# Editing a minibinder against arthropod cytochrome b5

Our target is cytochrome b5 from an arthropod: MAQNDTKTYTLEEVSKHNEKKSVWLLIHDGVYDVTKFLEEHPGGEEVLIEQAGRDATESFEDVGHSSDARDLMSQYKIGELCEEDKKKTKKIQKKSCEIM

Our starting design is a 94-residue helical minibinder: SELRRLRRLSAEARELARRILRDFRERAERVIEELRREGDDELLAYFLFLLAIFMSRVRESAEEGDEEELERVRREFDEAVDEILEEFEERKRR

In silico complex, binder last:
Amino acid sequence: MAQNDTKTYTLEEVSKHNEKKSVWLLIHDGVYDVTKFLEEHPGGEEVLIEQAGRDATESFEDVGHSSDARDLMSQYKIGELCEEDKKKTKKIQKKSCEIM
Amino acid sequence: SELRRLRRLSAEARELARRILRDFRERAERVIEELRREGDDELLAYFLFLLAIFMSRVRESAEEGDEEELERVRREFDEAVDEILEEFEERKRR
């Protein structure tokens, strides 16, 4: 149905984009395609690929406090995590904040 | 008592991680300010994604109690920032 203004992805789908030709990141239920950075900034290739498909939400909340940063990063957003998998990531995220 | 020793090591890794995360935030604030001043939104976006990744690696390594990985992540972040700053200077000359 055409109710989908935002595309959704499973954790499995996101995790498959971890190669030089396609790299996706998961941040706060958002799925971001950062592949173009590998071609334009070769120095960060290994870092991006190693983290591809992993959840960086809590670290992003520390960095992206300003609305400007979130607006800028949103230009790379291609969708969101599906509702079923959102529940899985919420449980994990609560414990990591205590390090800060 | 062996469990207490292992838990103490994890606490030490978490304290190291807090210091590393603080240092990352302080350096990032300066880098972000410079990139915003020049209006290089693409390089700024790239840096923001890298920063999030490195901070996540610090947190994961601390949870695992892996101090060697924490030091490796710190070095790799410093190298990545140096590369971004070099690219930034090259773009300014255009």

The site is mostly helical. The target offers nonpolar side chains there, including Phe37, Val47, Leu48, Phe60 and Met73, with Leu25 and Tyr32 coming from strands, and acidic ones such as Glu50 and Asp62. The binder meets them mainly with its second helix.

Every structure and outcome here is computed, so however believable, none is a measurement. Each trial edits the best design so far, which we call the parent.

## Trial 1: A52I

We begin with A52I, in the binder's second helix, where Ala52 rests against the target's Phe60. In silico, the variant ties with the parent, so alanine stays. Isoleucine also reaches the target's Ser59, Val63 and Met73, but the contacts don't explain why this brings no gain.

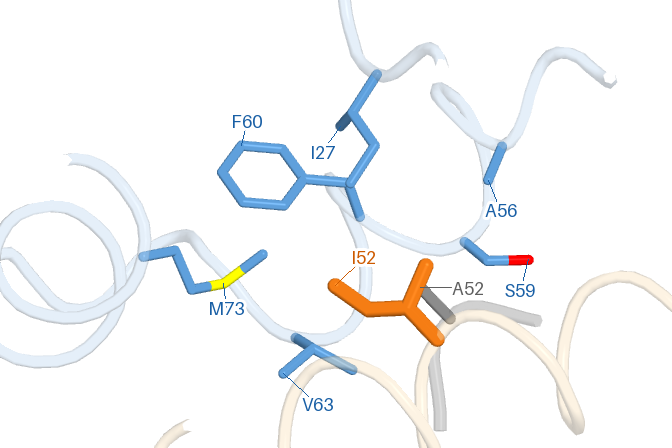
A52I near the target's Ser59, Phe60, Val63 and Met73, with the old side chain gray, the new one orange and target residues blue. Each close-up shows one of several predicted models, with close polar atoms joined by dashes; some don't hold up in repeat predictions, and the text doesn't count them.

## Trial 2: L48I, F49E and A52N

Now take L48I, F49E and A52N together. The binder's Leu48 touches the target's Val63, Ala69 and Met73, and Ala52 touches Phe60. Binder Phe49 sits among the target's Leu25, Ile27, Tyr32, Val34, Phe37, Met73 and Tyr76.

This variant badly underperforms in silico, and no reliable pose emerges. Burying a charge in that greasy pocket is a likely cause, though any of the edits could contribute.

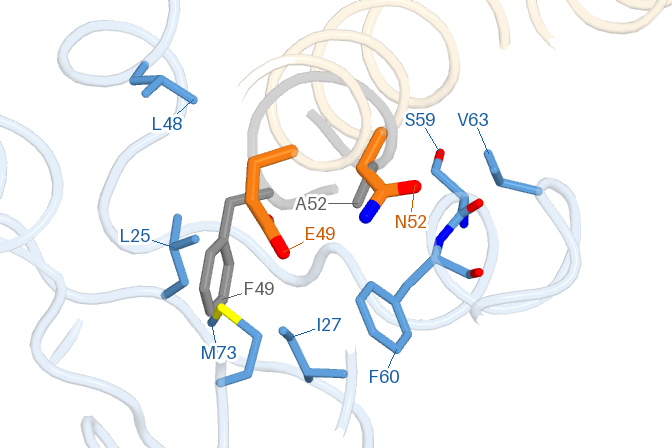
F49E and A52N with the target's Leu25, Ile27, Phe60 and Met73.

## Trial 3: R18Y

R18Y takes us to the first helix, where binder Arg18 hydrogen-bonds to the backbone of the target's Ile99. The computed result is about level with the parent. Tyrosine finds no lasting contact, which suggests that this bond to the target's tail is dispensable.

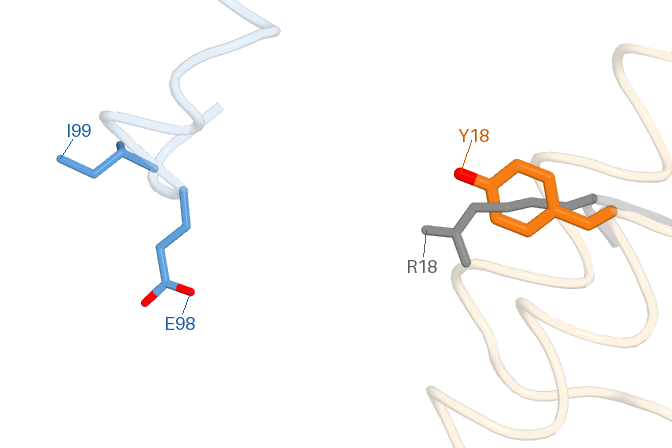
R18Y beside the target's Glu98 and Ile99.

## Trial 4: E60N

What about a salt bridge? E60N replaces binder Glu60, which pairs with the target's Arg54. In silico, little changes. Asparagine holds no steady contact, so the bridge probably contributes little, as is common where water competes for the charges.

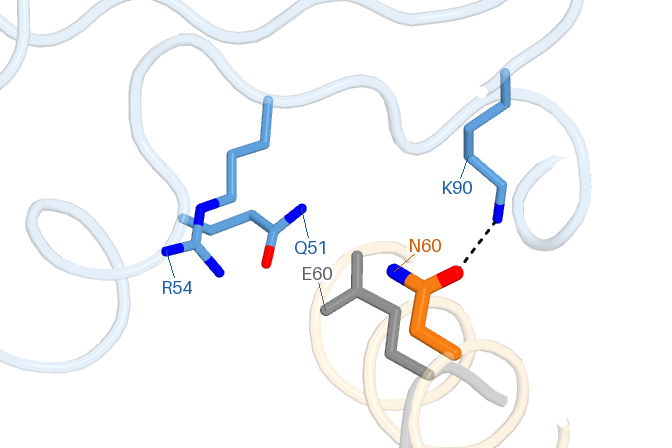
E60N with the target's Gln51, Arg54 and Lys90.

## Trial 5: A17L, Y46W and E60L

Next come A17L, Y46W and E60L. Binder Ala17 has no regular target partner, and Glu60 has its bridge to Arg54. Binder Tyr46 lies against the target's Phe37 and His41 and hydrogen-bonds to the Gly44 backbone.

The combination underperforms the parent in silico. Neither new leucine engages the target. Tryptophan keeps the aromatic contacts, adds the target's Leu48 and bonds to the Pro42 backbone instead, while binder Leu50 loses the target's Val47 and Leu48. The larger ring may disturb nearby packing, but we can't separate the edits.

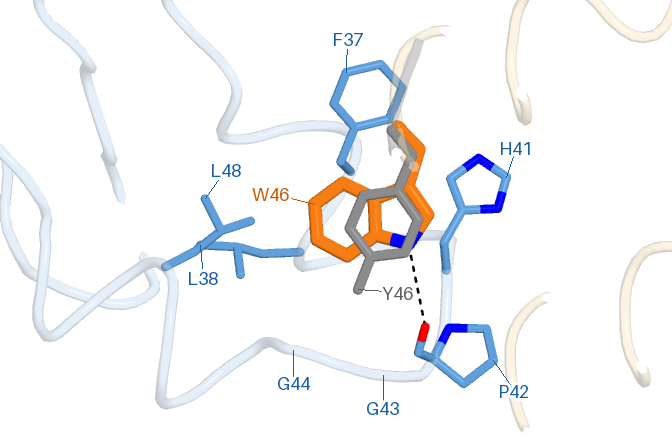
Y46W among the target's Phe37, His41, Pro42, Gly44 and Leu48.

## Trial 6: L50K

L50K changes binder Leu50, which nestles against the target's Val47 and Leu48. The variant underperforms by a wide margin in silico, with no trustworthy pose. Presumably lysine's charge must give up its water against a nonpolar surface that offers little in return.

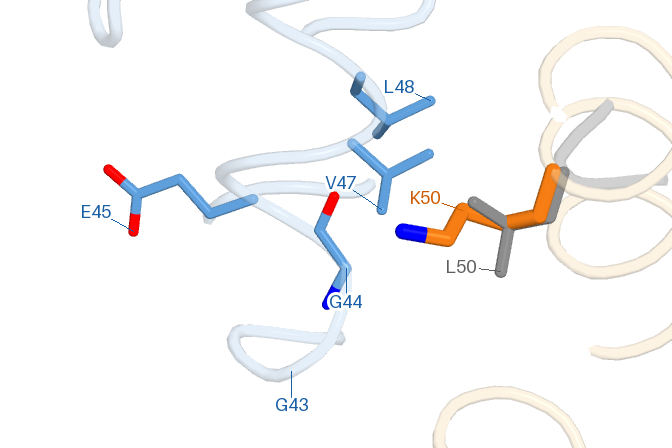
L50K laid onto the parent's pose, near the target's Gly44, Val47 and Leu48.

## Trial 7: I53V

With I53V we shorten binder Ile53, which touches the target's Leu25, Val47, Leu48 and Gln51. The two designs come out roughly even in silico. Valine keeps all those partners, so the extra carbon seems unnecessary. The parent stays.

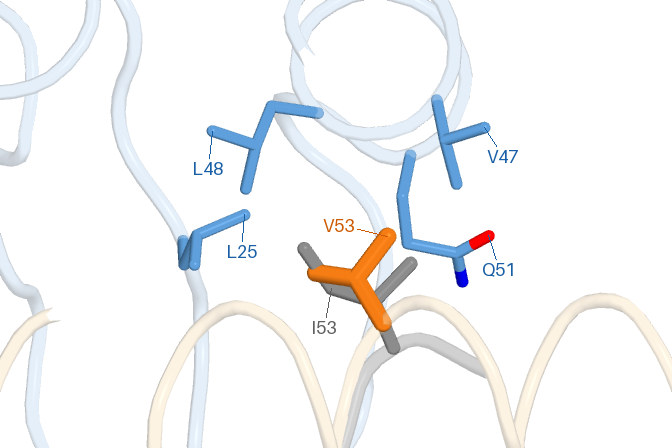
I53V facing the target's Leu25, Val47, Leu48 and Gln51.

## Trial 8: F49W, F54M and M55Y

Consider F49W, F54M and M55Y. On the binder, Phe49 occupies the pocket by the target's Phe37 and Tyr76, Phe54 covers the target's Val47, and Met55 lies along its Ser59 and Asp62.

In silico, this set severely underperforms and yields no dependable pose. No charge is added, so shape may be the trouble. Tryptophan could overfill the pocket, though it isn't tested alone.

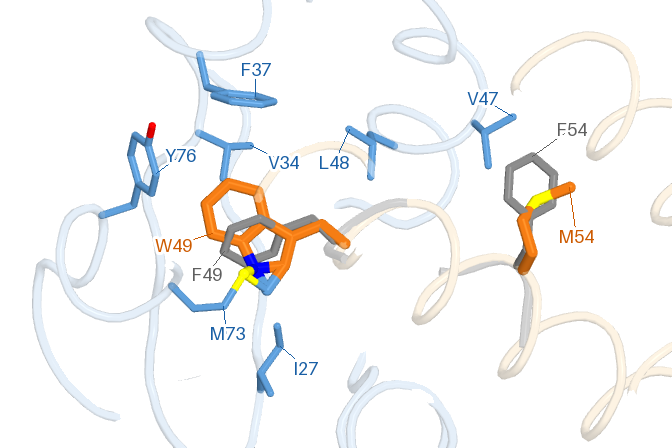
F49W and F54M with the target's Val34, Phe37, Val47 and Tyr76.

## Trial 9: I53L

I53L returns to binder Ile53, between the target's Leu25, Val47, Leu48 and Gln51. The computed outcome matches the parent's closely, and isoleucine remains. Leucine lets go of Val47 but holds the rest, so the exact branching appears to matter little.

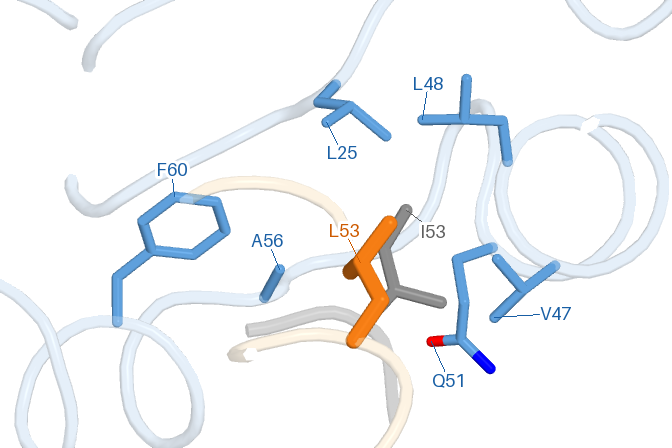
I53L with the target's Leu25, Val47, Leu48 and Gln51.

## Trial 10: L21R, I53A and S56G

Here we combine L21R, I53A and S56G. Binder Leu21 touches the target's Met100, and Ile53 sits by its Leu25, Val47, Leu48 and Gln51. Binder Ser56 meets the target's Ala56 and bonds through its backbone to Ser59.

The variant outperforms the parent in silico, and all three edits go forward. Arg21 only grazes the target's Asp62, Ala53 gives up just Leu25, and Gly56 keeps the backbone bond. Binder Arg57 now reaches the target's Val47 and Glu50, while binder Arg59 trades Asp62 for Glu58. Smaller side chains may let the helix settle better, although no single edit can claim the credit.

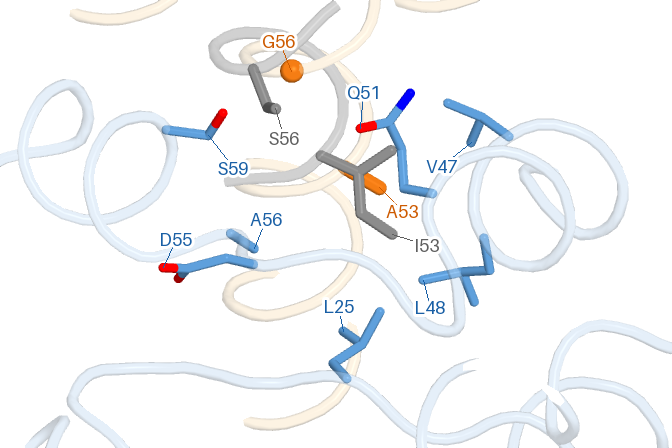
I53A and S56G near the target's Val47, Leu48, Gln51, Ala56 and Ser59.

## Trial 11: F54K

On this new parent, F54K replaces the binder ring that covers the target's Val47. It underperforms heavily in silico. Lysine still touches Val47, but binder Ala53 loses the target's Val47 and Leu48, and binder Arg57 loses Val47 too. The broad nonpolar ring probably steadies this whole patch in a way a flexible, charged chain cannot.

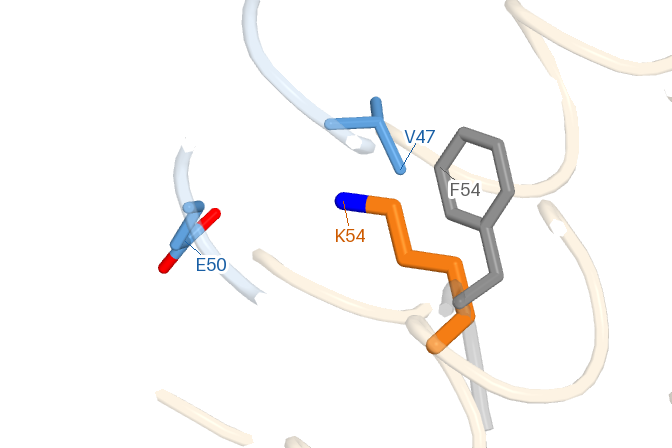
F54K beside the target's Val47 and Glu50.

## Trial 12: D41E

D41E lengthens binder Asp41, which leans on the target's Leu72. We get a draw in silico and keep aspartate. Glutamate has the same charge and the same partner, which likely explains the tie.

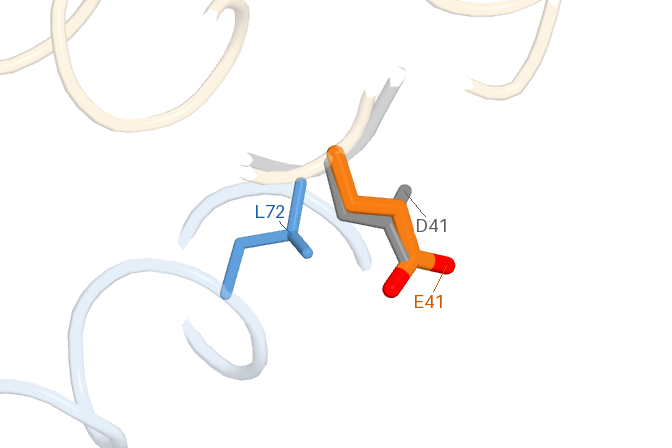
D41E next to the target's Leu72.

## Trial 13: Y46L, F49D and R57F

Now for Y46L, F49D and R57F. In this parent, binder Tyr46 touches the target's Phe37, His41 and Leu48 and bonds to the Gly43 backbone. Binder Phe49 fills its pocket, and Arg57 rests on the target's Val47 while pairing with Glu50.

The variant underperforms drastically in silico, leaving no credible pose. An acid in the nonpolar pocket is again a suspect, but losing the tyrosine ring or the salt bridge could also matter.

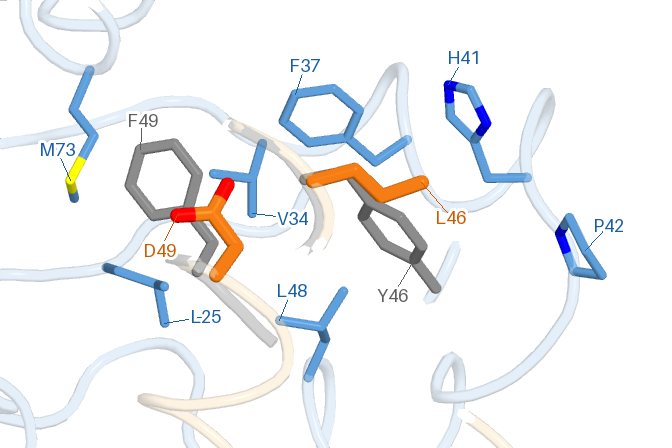
F49D and Y46L laid onto the parent's pose, among the target's Leu25, Val34, Phe37, His41 and Met73.

## Trial 14: A52I

We meet A52I again, with binder Ala52 still touching the target's Phe60. This time it greatly outperforms the parent in silico and is carried forward. Isoleucine contacts the target's Ser59, Phe60 and Met73, and binder Arg59 regains its bridge to Asp62.

Isoleucine's partners resemble those in trial 1, so they don't explain the difference. What differs is the background of L21R, I53A and S56G. Perhaps trimming positions 53 and 56 lets the larger side chain seat properly. An edit that ties on one parent can be worth retrying on another.

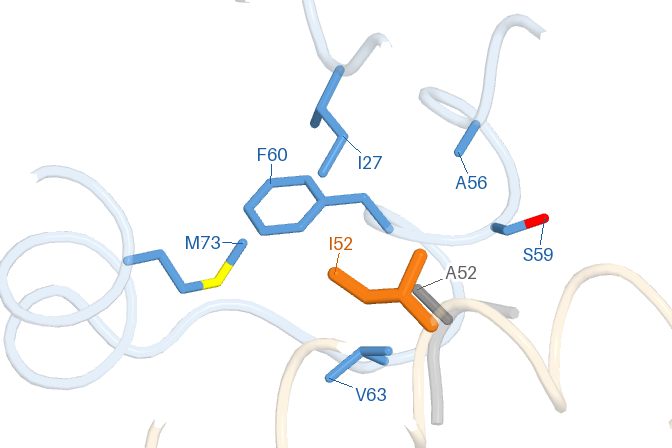
A52I with the target's Ser59, Phe60, Val63 and Met73.

## Trial 15: G56E

G56E adds a side chain to binder Gly56, whose backbone bonds to the target's Ser59. In silico the variant underperforms, so glycine stays. Glutamate keeps that bond, adds another to Ser59 and touches the target's Gln51. Yet binder Ile52 loses Ser59, and binder Arg21 and Met55 lose Asp62. A long acidic side chain may prop the helix away from an already acidic surface.

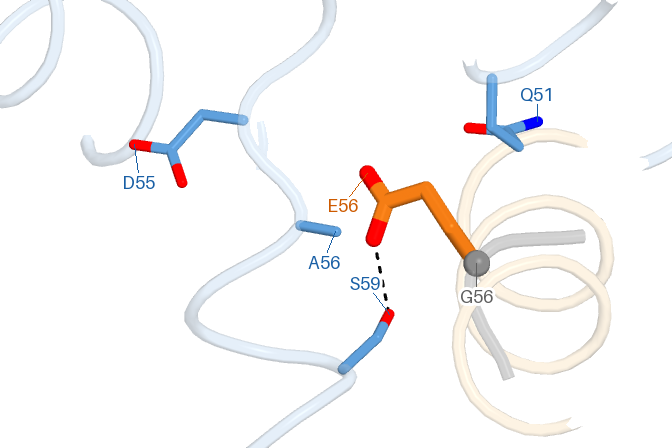
G56E near the target's Gln51, Asp55, Ala56 and Ser59.

## Trial 16: S61A

S61A alters binder Ser61, which has no steady target contact. The computed difference is negligible, and serine is kept. Alanine finds no partner either, as we might expect away from the interface.

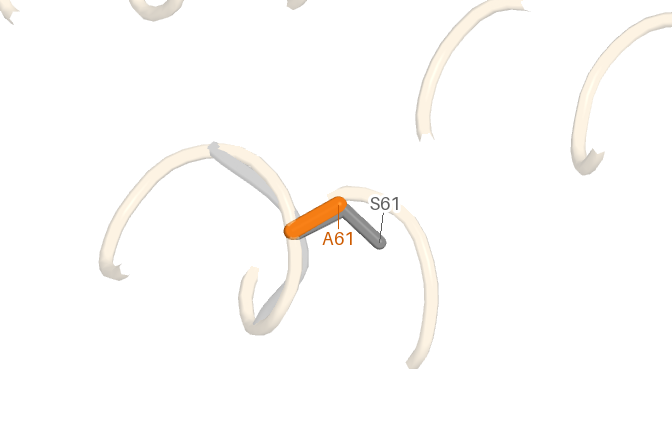
S61A, with no target residue close enough to be drawn.

## What this target wants

The best design comes from trial 14 and carries L21R, A52I, I53A and S56G. It far outperforms the starting design in silico, with a confidently predicted interface.

Its sequence is: SELRRLRRLSAEARELARRIRRDFRERAERVIEELRREGDDELLAYFLFLLIAFMGRVRESAEEGDEEELERVRREFDEAVDEILEEFEERKRR

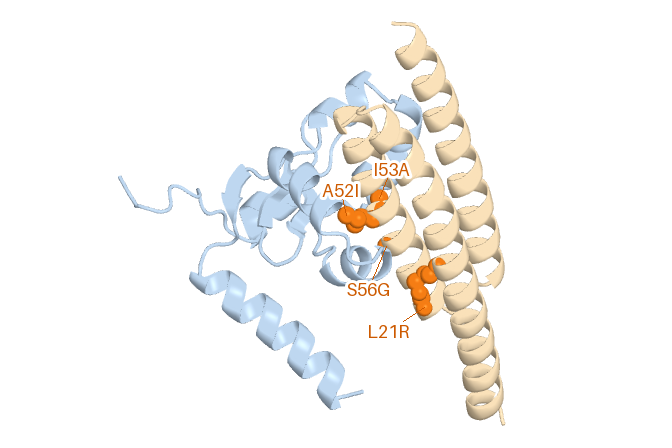
The final complex, with the target pale blue, the binder pale orange and side chains that differ from the start as orange spheres.

The predictions favor a nonpolar face on the binder's second helix. Keep Leu50 and keep Phe54 over the target's Val47, since lysine at either position is very costly on its own. Keep Phe49 in the pocket lined by the target's Leu25, Tyr32, Val34, Phe37, Met73 and Tyr76, with binder Tyr46 and Leu48 nearby. The evidence for these three is less direct, because they change only in combinations.

The predictions also favor isoleucine at binder position 52, against the target's Phe60 and Met73, in the company of Ala53, Gly56 and Arg21. Around this core, binder Arg57 and Arg59 pair with target acids, while positions 18, 41, 60 and 61 tolerate the single edits tried. Avoid charges on the nonpolar face and glutamate at position 56, and be wary of larger rings at 46 and 49.